Designing a nanobody against a DUF2147 protein

The target, a DUF2147 domain-containing protein from Winogradskyella: MINNTIAFFILFTVFFNLPAQDILGQWKTIDDNTGDAKSIVEIYEEDGKIYGKIIAVTNPDVEFRTCNDCSGAHKDQPIVGLVFIEGLTKNGKVYDGGTILNPENGTTYRCRLKLEDDSDTLQVRGYLAFFYRTQYWKRVK

The starting binder, a nanobody: DVQLQESGGGLVQAGGSLRLSCAASGSISSFIMMGWWRQAPGKEREFVARILNGVDILLADSVKGRFTISIDSAENTLALQMNRLKPEDTAVYYCFAVRSGRYWGQGTQVTVSS

In silico complex, binder last:
């Protein structure tokens, strides 16, 4: 009787580690100055890499805006539907090795994503030369 | 996978009122954002109103003070109350909603006669 109880508790604790879904899903991007949501982003996996797509914007003035300052395959593409985070891979507790595009100015940054301890907050960091900027996105529940 | 159906459109005299409804498949509380756009013949689509997170309302300047947007949880619908209607409000009104993607209704005609 005692041995069965111990085995059950050990097995139960193993099932609470879910690293495979930690950043996937929908996220509200937050304006650091106002605290308001700017957009909804889907983070997804394709071919072992992580991508991000803008699925909605909260400001109707940008609803049908295109990425006119973007280059290459992104040039003149609609901002809603744009795959703007590309090619990240997991490296310990962070996701890096890929890029994030700012569709407002067409600038591409090296990207680092990190899930915060509360698991509903995503740290999003973009690097350019010696500088970086950090945003915090909130999980859509 | 999400279906939106508008209702409540029709013909009304200037100064009158209409109430539009948008029924959604599944629970309306599951949408992060819902709202209305409209398009008159020969014109670009025009934003009307939206609710973000069920509480954060934005109205176009052209409808402020005349239109009210709300969620009716009991009826599981998004509503647009349109008062003091003008001929310029004549358009097809489209419901939209956001969850895993962006979804649009088929539209309902509103015609305001002078």
């Amino acid at each position: 009787m005692i041995n069965n109880t111990i085995a059950f508790f050990i097995l139960f604790t193993v099932f609470f580690n879910l690293p495979a879904q930690d950043i996937l899903g929908q996220w509200k991007t937050i304006d650091d100055n106002t605290g308001d949501a700017k957009s909804i982003v889907e983070i997804y996996e394709e071919d072992g890499k992580i991508y991000g797509k803008i699925i909605a914007v909260t400001n109707p003035d940008v609803e049908f805006r295109t990425c006119n300052d973007c280059s290459g395959a992104h040039k003149d593409q609609p901002i809603v539907g744009l795959v703007f985070i590309e090619g990240l891979t997991k490296n310990g507790k962070v996701y890096d090795g890929g890029t994030i595009l700012n569709p407002e100015n067409g600038t591409t940054y090296r990207c680092r994503l990190k899930l915060e301890d509360d698991s509903d907050t995503l740290q999003v960091r973009g690097y350019l030369a010696f500088f970086y900027r950090t945003q915090y996105w909130k999980r859509v529940k | 996978d999400v279906q939106l159906q508008e209702s409540g459109g029709g013909l009304v005299q200037a100064g009158g009122s209409l109430r539009l409804s948008c029924a959604a498949s599944g629970s309306i509380s599951s949408f992060i954002m819902m709202g209305w756009w409209r398009q008159a013949p020969g014109k670009e689509r025009e934003f009307v109103a939206r609710i973000l997170n069920g509480v954060d309302i934005l109205l176009a300047d052209s409808v402020k003070g005349r239109f009210t947007i709300s969620i009716d949880s009991a009826e599981n619908t998004l509503a647009l109350q349109m008062n003091r209607l003008k001929p310029e409000d004549t358009a097809v009104y489209y419901c939209f909603a956001v969850r895993s993607g962006r979804y649009w209704g088929q539209g309902t005609q509103v015609t305001v006669s002078s």

Numbering runs sequentially along each chain and follows no antibody scheme. The target site combines strand residues (Gln26, Lys28, Ile40, Glu42, Lys53, Ile55, Ala56, Val57) with loop residues (Thr58, Pro60, Glu63, Phe64, Val80, Val140). The binder meets it with its framework and all three CDR loops.

Every structure here is computed, as is every verdict on whether a change helps, harms or maintains binding. Each trial alters the parent, the best design so far, which stays in place unless a variant outperforms it.

Trial 1. Problem: Binder Leu52, in CDR2, rests against target Thr58. Would the L52Y variant be predicted to bind better or worse than the parent? Solution: Far worse. The variant cannot be placed reliably on the target. Tyrosine's large, rigid ring may not fit a space that suits leucine.

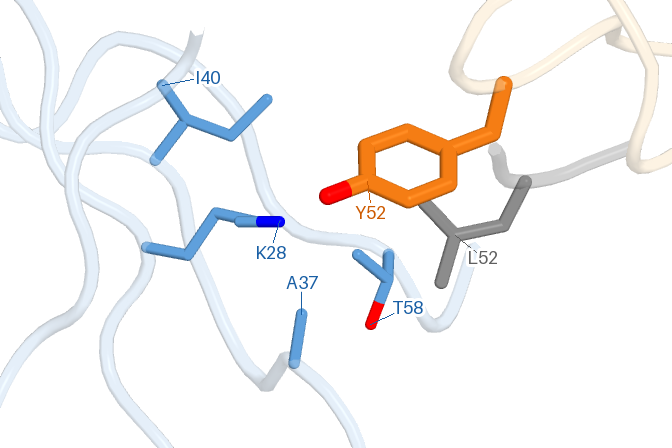
L52Y near target Lys28, Ala37, Ile40 and Thr58, with the old side chain gray, the new one orange and target residues blue. Each close-up shows one of several predicted models, with close polar atoms joined by dashes; the description keeps to bonds found in a majority of the models.

Trial 2. Problem: Binder Leu58, in CDR2, lies against target Pro60. Does L58P strengthen the modelled hold on the target? Solution: No, it weakens it. Proline makes no lasting contact, probably because its ring curls back onto its own backbone and falls short of target Pro60.

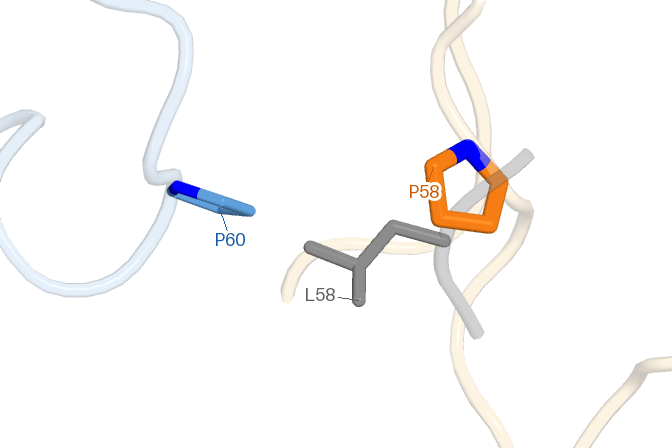
L58P beside target Pro60.

Trial 3. Problem: Binder Arg102, in CDR3, forms a salt bridge with target Glu63 and leans on Val80. Does predicted binding go down after R102D? Solution: Yes, steeply, and no dependable binding arrangement emerges. Aspartate is short and negative, so it likely replaces attraction to target Glu63 with repulsion.

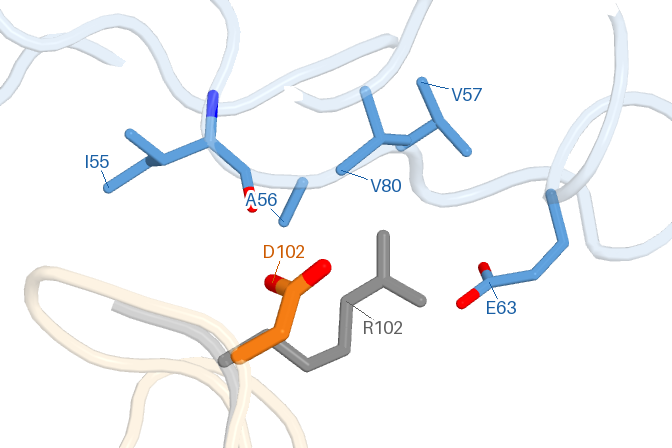
R102D laid onto the parent's pose, with target Ile55, Ala56, Val57, Glu63 and Val80.

Trial 4. Problem: Binder Leu58 contacts target Pro60, while binder Arg99, in CDR3, grazes target Gln26 and Ile55. Is the L58H/R99I variant expected to hold on more tightly? Solution: Seemingly not; its grip is much looser and its placement uncertain. Histidine may suit the nonpolar Pro60 poorly, or the branched isoleucine may disturb CDR3, but the two effects cannot be separated.

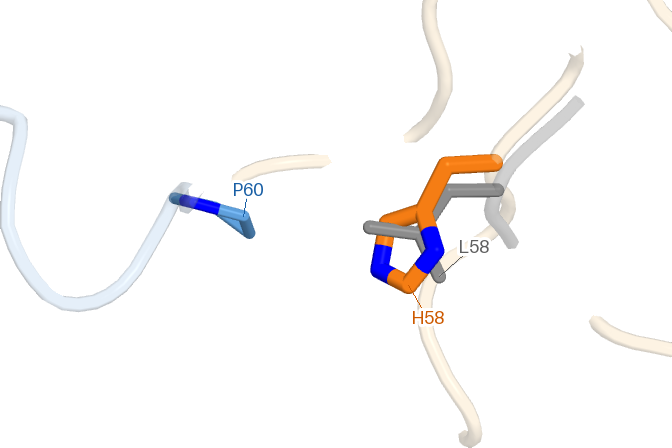
The L58H change beside target Pro60.

Trial 5. Problem: Binder Arg50, in CDR2, hydrogen-bonds to the backbone of target Thr58. Is computed binding lower or higher after R50N? Solution: Lower. Asparagine only brushes target Thr58. It can donate hydrogen bonds too, but seems too short to reach this backbone.

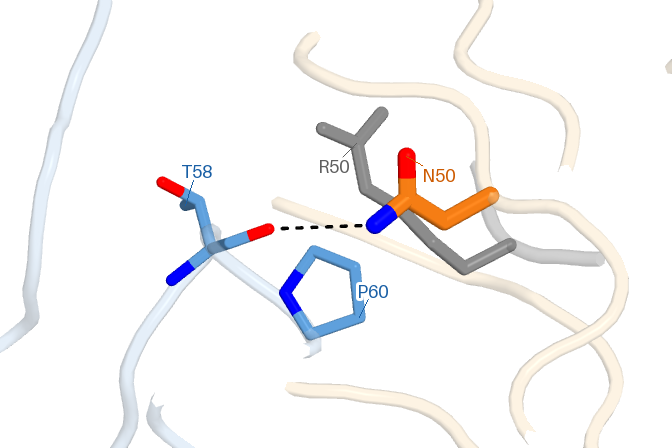
R50N with target Thr58 and Pro60.

Trial 6. Problem: Binder Asn53, in CDR2, makes glancing contact with target Lys28. Would N53L bind better or worse than the parent in the model? Solution: Better, and it becomes the parent. Leucine settles against target Lys28, whose hydrocarbon stem plausibly welcomes a nonpolar neighbor. Binder Ile32 also trades target Val140 for Ile55, and binder Val98 leaves target Ala56.

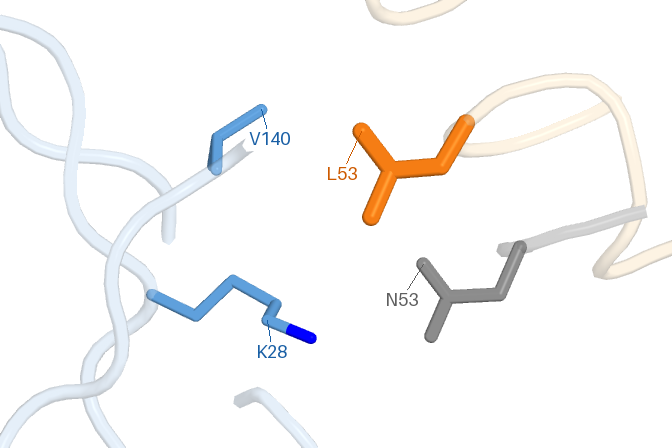
N53L with target Lys28 and Val140.

Trial 7. Problem: Binder Leu53 now lies along target Lys28. Does L53G strengthen predicted binding? Solution: No, binding gets weaker. Glycine keeps no regular contact, and binder Ile32 and Val98 return to their earlier partners. This supports the idea that the gain came from leucine's nonpolar bulk, and that simply removing asparagine is not enough.

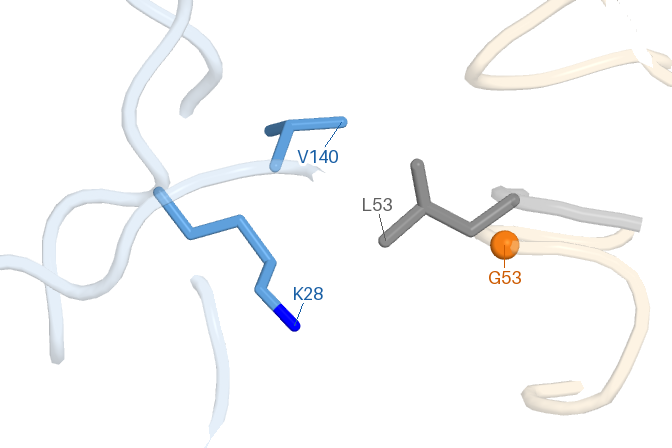
L53G with target Lys28 and Val140.

Trial 8. Problem: Binder Gly101, in CDR3, has no consistent partner on the target. Does modelled binding drop after G101N? Solution: No, it rises instead, and the change is carried forward alongside N53L. Asparagine hydrogen-bonds to target Lys53, and the backbone of binder Ser100 gains a bond to the same lysine. The amide probably supplies an acceptor for the lysine's amino group and may steady the loop.

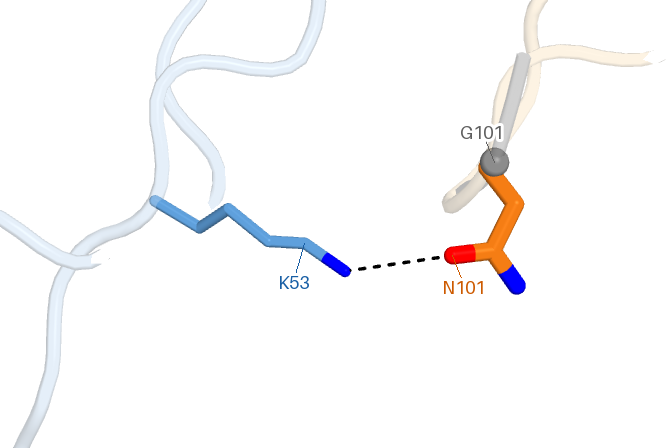
G101N beside target Lys53.

Trial 9. Problem: In this parent, binder Leu53 touches target Val140, and binder Ser100 hydrogen-bonds to target Glu42 and, through its backbone, Lys53. Is L53A/S100N predicted to grip more tightly? Solution: Seemingly not; its grip loosens. Alanine falls out of contact, and asparagine skims the target without either bond. Binder Met33 and Val98 gain contact with target Ala56, apparently too little to compensate. Either change could be responsible.

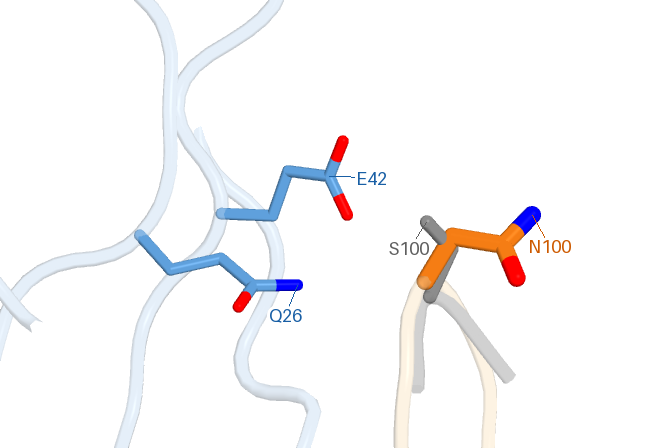
The S100N change with target Gln26 and Glu42.

Trial 10. Problem: Binder Met33, in CDR1, lightly touches target Ala56 and Val57, while binder Arg102 pairs with target Glu63 and contacts Val80. Is expected binding lower or higher after M33R/R102K? Solution: Much lower, with no trustworthy model of the complex. Lysine preserves the charge at 102, whereas arginine at 33 brings a new charge toward nonpolar residues. That makes M33R the likelier cause, though this trial does not isolate it.

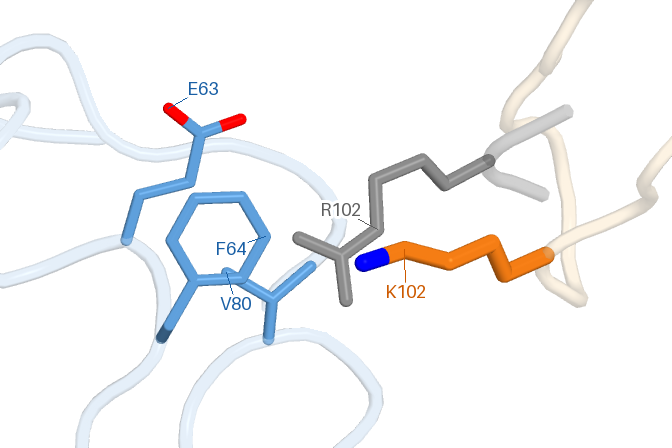
The R102K change with target Glu63, Phe64 and Val80.

Trial 11. Problem: Binder Met33 sits at the edge of contact with target Ala56 and Val57. Would M33F alone be predicted to bind better or worse than the parent? Solution: Far worse. Phenylalanine and binder Val98 both press on target Ala56, but binder Ile32 loses target Ile55 and binder Ser100 loses its bond to target Glu42. The bulky ring may push its neighbors out of position, so an added contact need not be a gain.

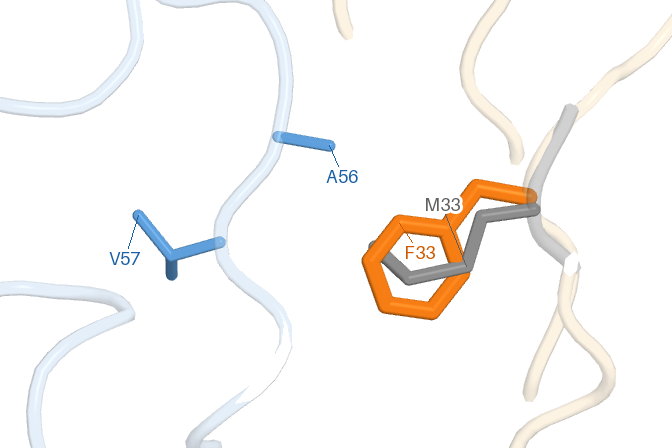
M33F with target Ala56 and Val57.

Trial 12. Problem: Binder Val98, in CDR3, nestles against target Ile55. Does V98E strengthen the computed interaction? Solution: No, it weakens greatly. The glutamate ends up close to target Glu63, so a nonpolar contact gives way to what is probably repulsion between two negative charges.

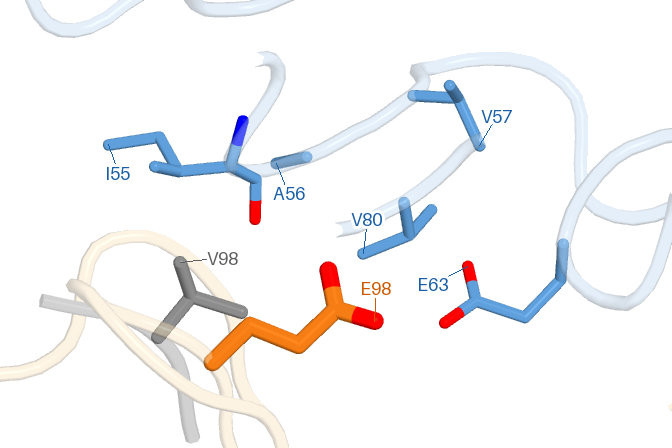
V98E with target Ile55, Ala56, Val57, Glu63 and Val80.

Trial 13. Problem: Binder Leu58 still rests on target Pro60. Does predicted binding fall after L58M? Solution: No, it stays about level, and the parent keeps leucine. Methionine maintains the contact. Unlike proline or histidine, it offers a flexible nonpolar chain, which appears to be what this spot needs.

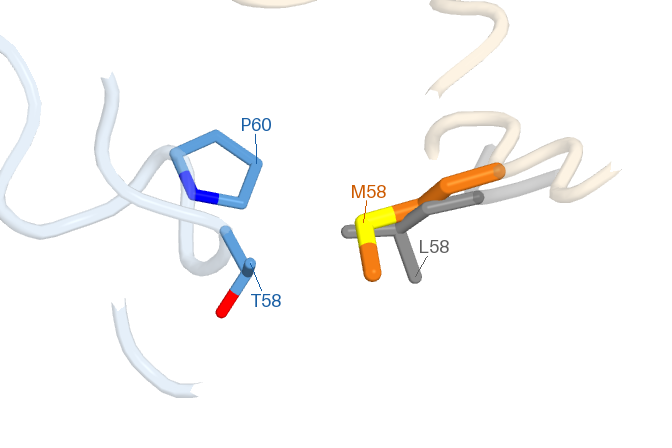
L58M with target Thr58 and Pro60.

Trial 14. Problem: In the current parent, binder Arg99 has a backbone hydrogen bond with target Gln26. Does R99S hold on more tightly in the model? Solution: Seemingly not; its grip stays similar, and arginine is retained. Serine only grazes target Gln26, Glu42 and Ile55. Neither that bond nor the long charged side chain seems essential, although this does not show that the earlier isoleucine was harmless.

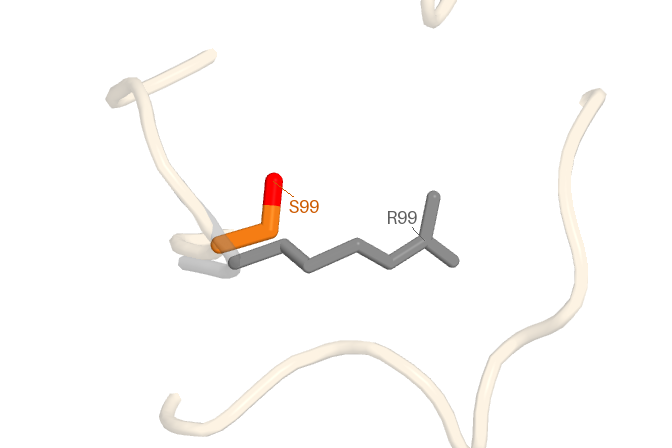
R99S, with no target residue near enough to be drawn.

Trial 15. Problem: Binder Ile32, in CDR1, contacts target Ile40 and Ile55, while binder Val55, in CDR2, has no regular partner. Is predicted binding lower or higher after I32V/V55D? Solution: Higher, and both changes join the parent. Valine only brushes target Gln26, Ile40, Ile55 and Val140, and aspartate stays out of steady contact. The contacts do not explain the gain, and neither change can be credited alone.

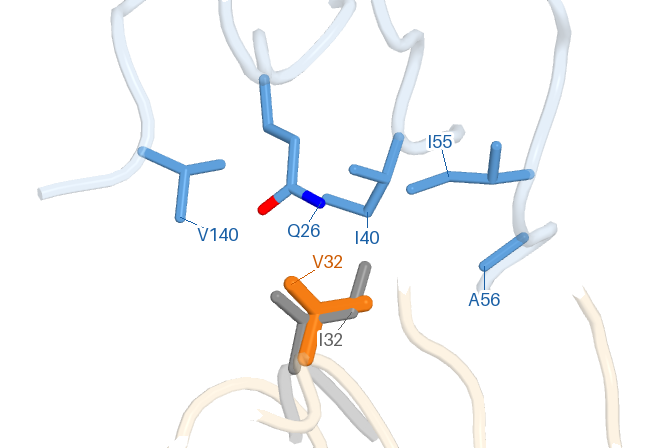
The I32V change with target Gln26, Ile40, Ile55, Ala56 and Val140.

Trial 16. Problem: Binder Arg102 lies against target Glu63 and Val80 and forms a salt bridge with the glutamate. Would R102K alone be expected to bind better or worse than the parent? Solution: Neither; about the same, so arginine stays. Lysine keeps the salt bridge without the close packing. Given the aspartate result, positive charge seems to matter most. This also points toward M33R in trial 10, although the parent has since changed.

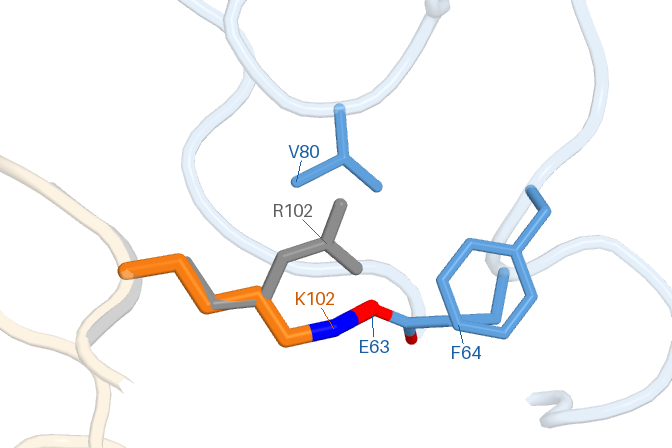
R102K with target Glu63, Phe64 and Val80.

Trial 17. Problem: Binder Ser100 bonds to target Glu42 and, through its backbone, to Lys53. Does S100G strengthen modelled binding? Solution: No, binding gets much weaker. Both bonds disappear, and binder Leu52 loses target Thr58 as well. Removing the hydroxyl likely accounts for the lost Glu42 bond, and glycine's flexibility may unsettle the backbone.

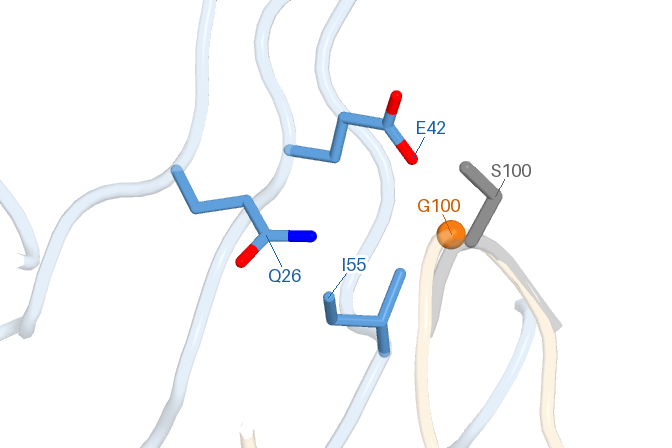
S100G with target Gln26, Glu42 and Ile55.

Trial 18. Problem: Binder Leu52 rests on target Thr58, and binder Ser100 links target Glu42 and Lys53. Does computed binding go down after L52D/S100T? Solution: Yes, sharply. Aspartate leaves target Thr58 and merely skims Lys28, while threonine keeps the backbone bond to Lys53 but not the bond to Glu42. Binder Leu53 loses target Lys28, though binder Val32 gains target Ile40 and Val140, and binder Met33 gains target Ala56. Lost nonpolar contact and a poorly placed hydroxyl are both plausible causes.

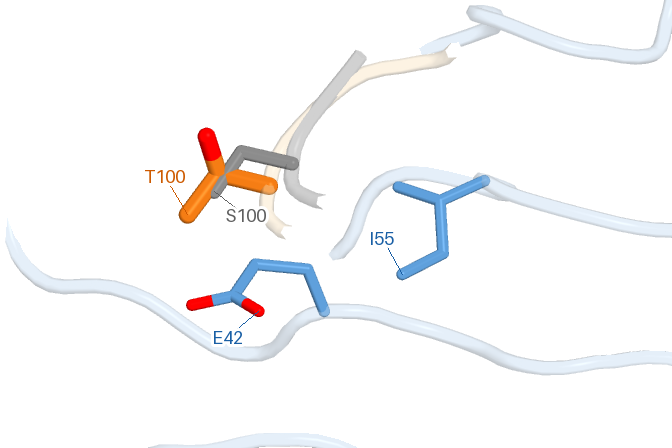
The S100T change with target Glu42 and Ile55.

The best design is the trial 15 variant, which carries I32V/N53L/V55D/G101N. It is predicted to bind far better than the start, with a confidently modelled interface.

Its sequence: DVQLQESGGGLVQAGGSLRLSCAASGSISSFVMMGWWRQAPGKEREFVARILLGDDILLADSVKGRFTISIDSAENTLALQMNRLKPEDTAVYYCFAVRSNRYWGQGTQVTVSS

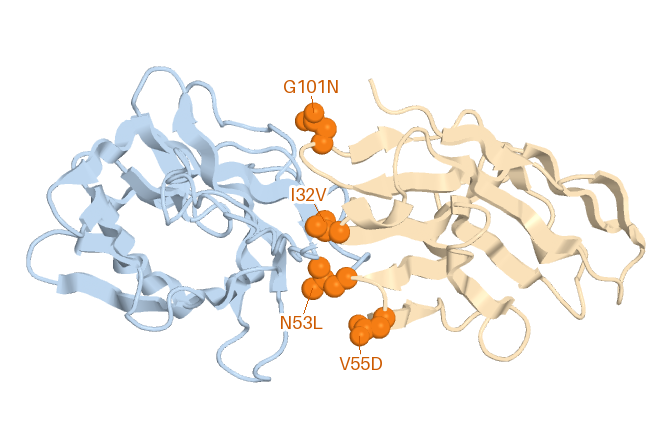
The final complex, with the target pale blue, the binder pale orange and side chains that differ from the start as orange spheres.

The predictions favor a binder that covers the target's nonpolar surfaces with well-fitted side chains. Binder framework residues Trp37, Arg45, Phe47 and Trp104 together cover target Pro60, Glu63 and Phe64, though none was varied. Binder Leu52 suits target Thr58, Leu53 suits Lys28 and Val140, and Val98 suits Ile55. Leucine or methionine at binder position 58 serves target Pro60.

They also favor precise polar partners: binder Arg50 reaching the backbone of target Thr58, binder Ser100 bonding to target Glu42 and Lys53, binder Asn101 bonding to target Lys53, and arginine or lysine at binder position 102 facing target Glu63. Binder position 99 tolerates serine, and Val32 and Asp55 are supported only as a pair.

The models argue against acids near target Glu63, at binder positions 98 and 102, and against the aromatic rings tried at 33 and 52. They also disfavor asparagine at 50, glycine at 53 or 100, and proline at 58, each of which gives up a contact that the parent makes.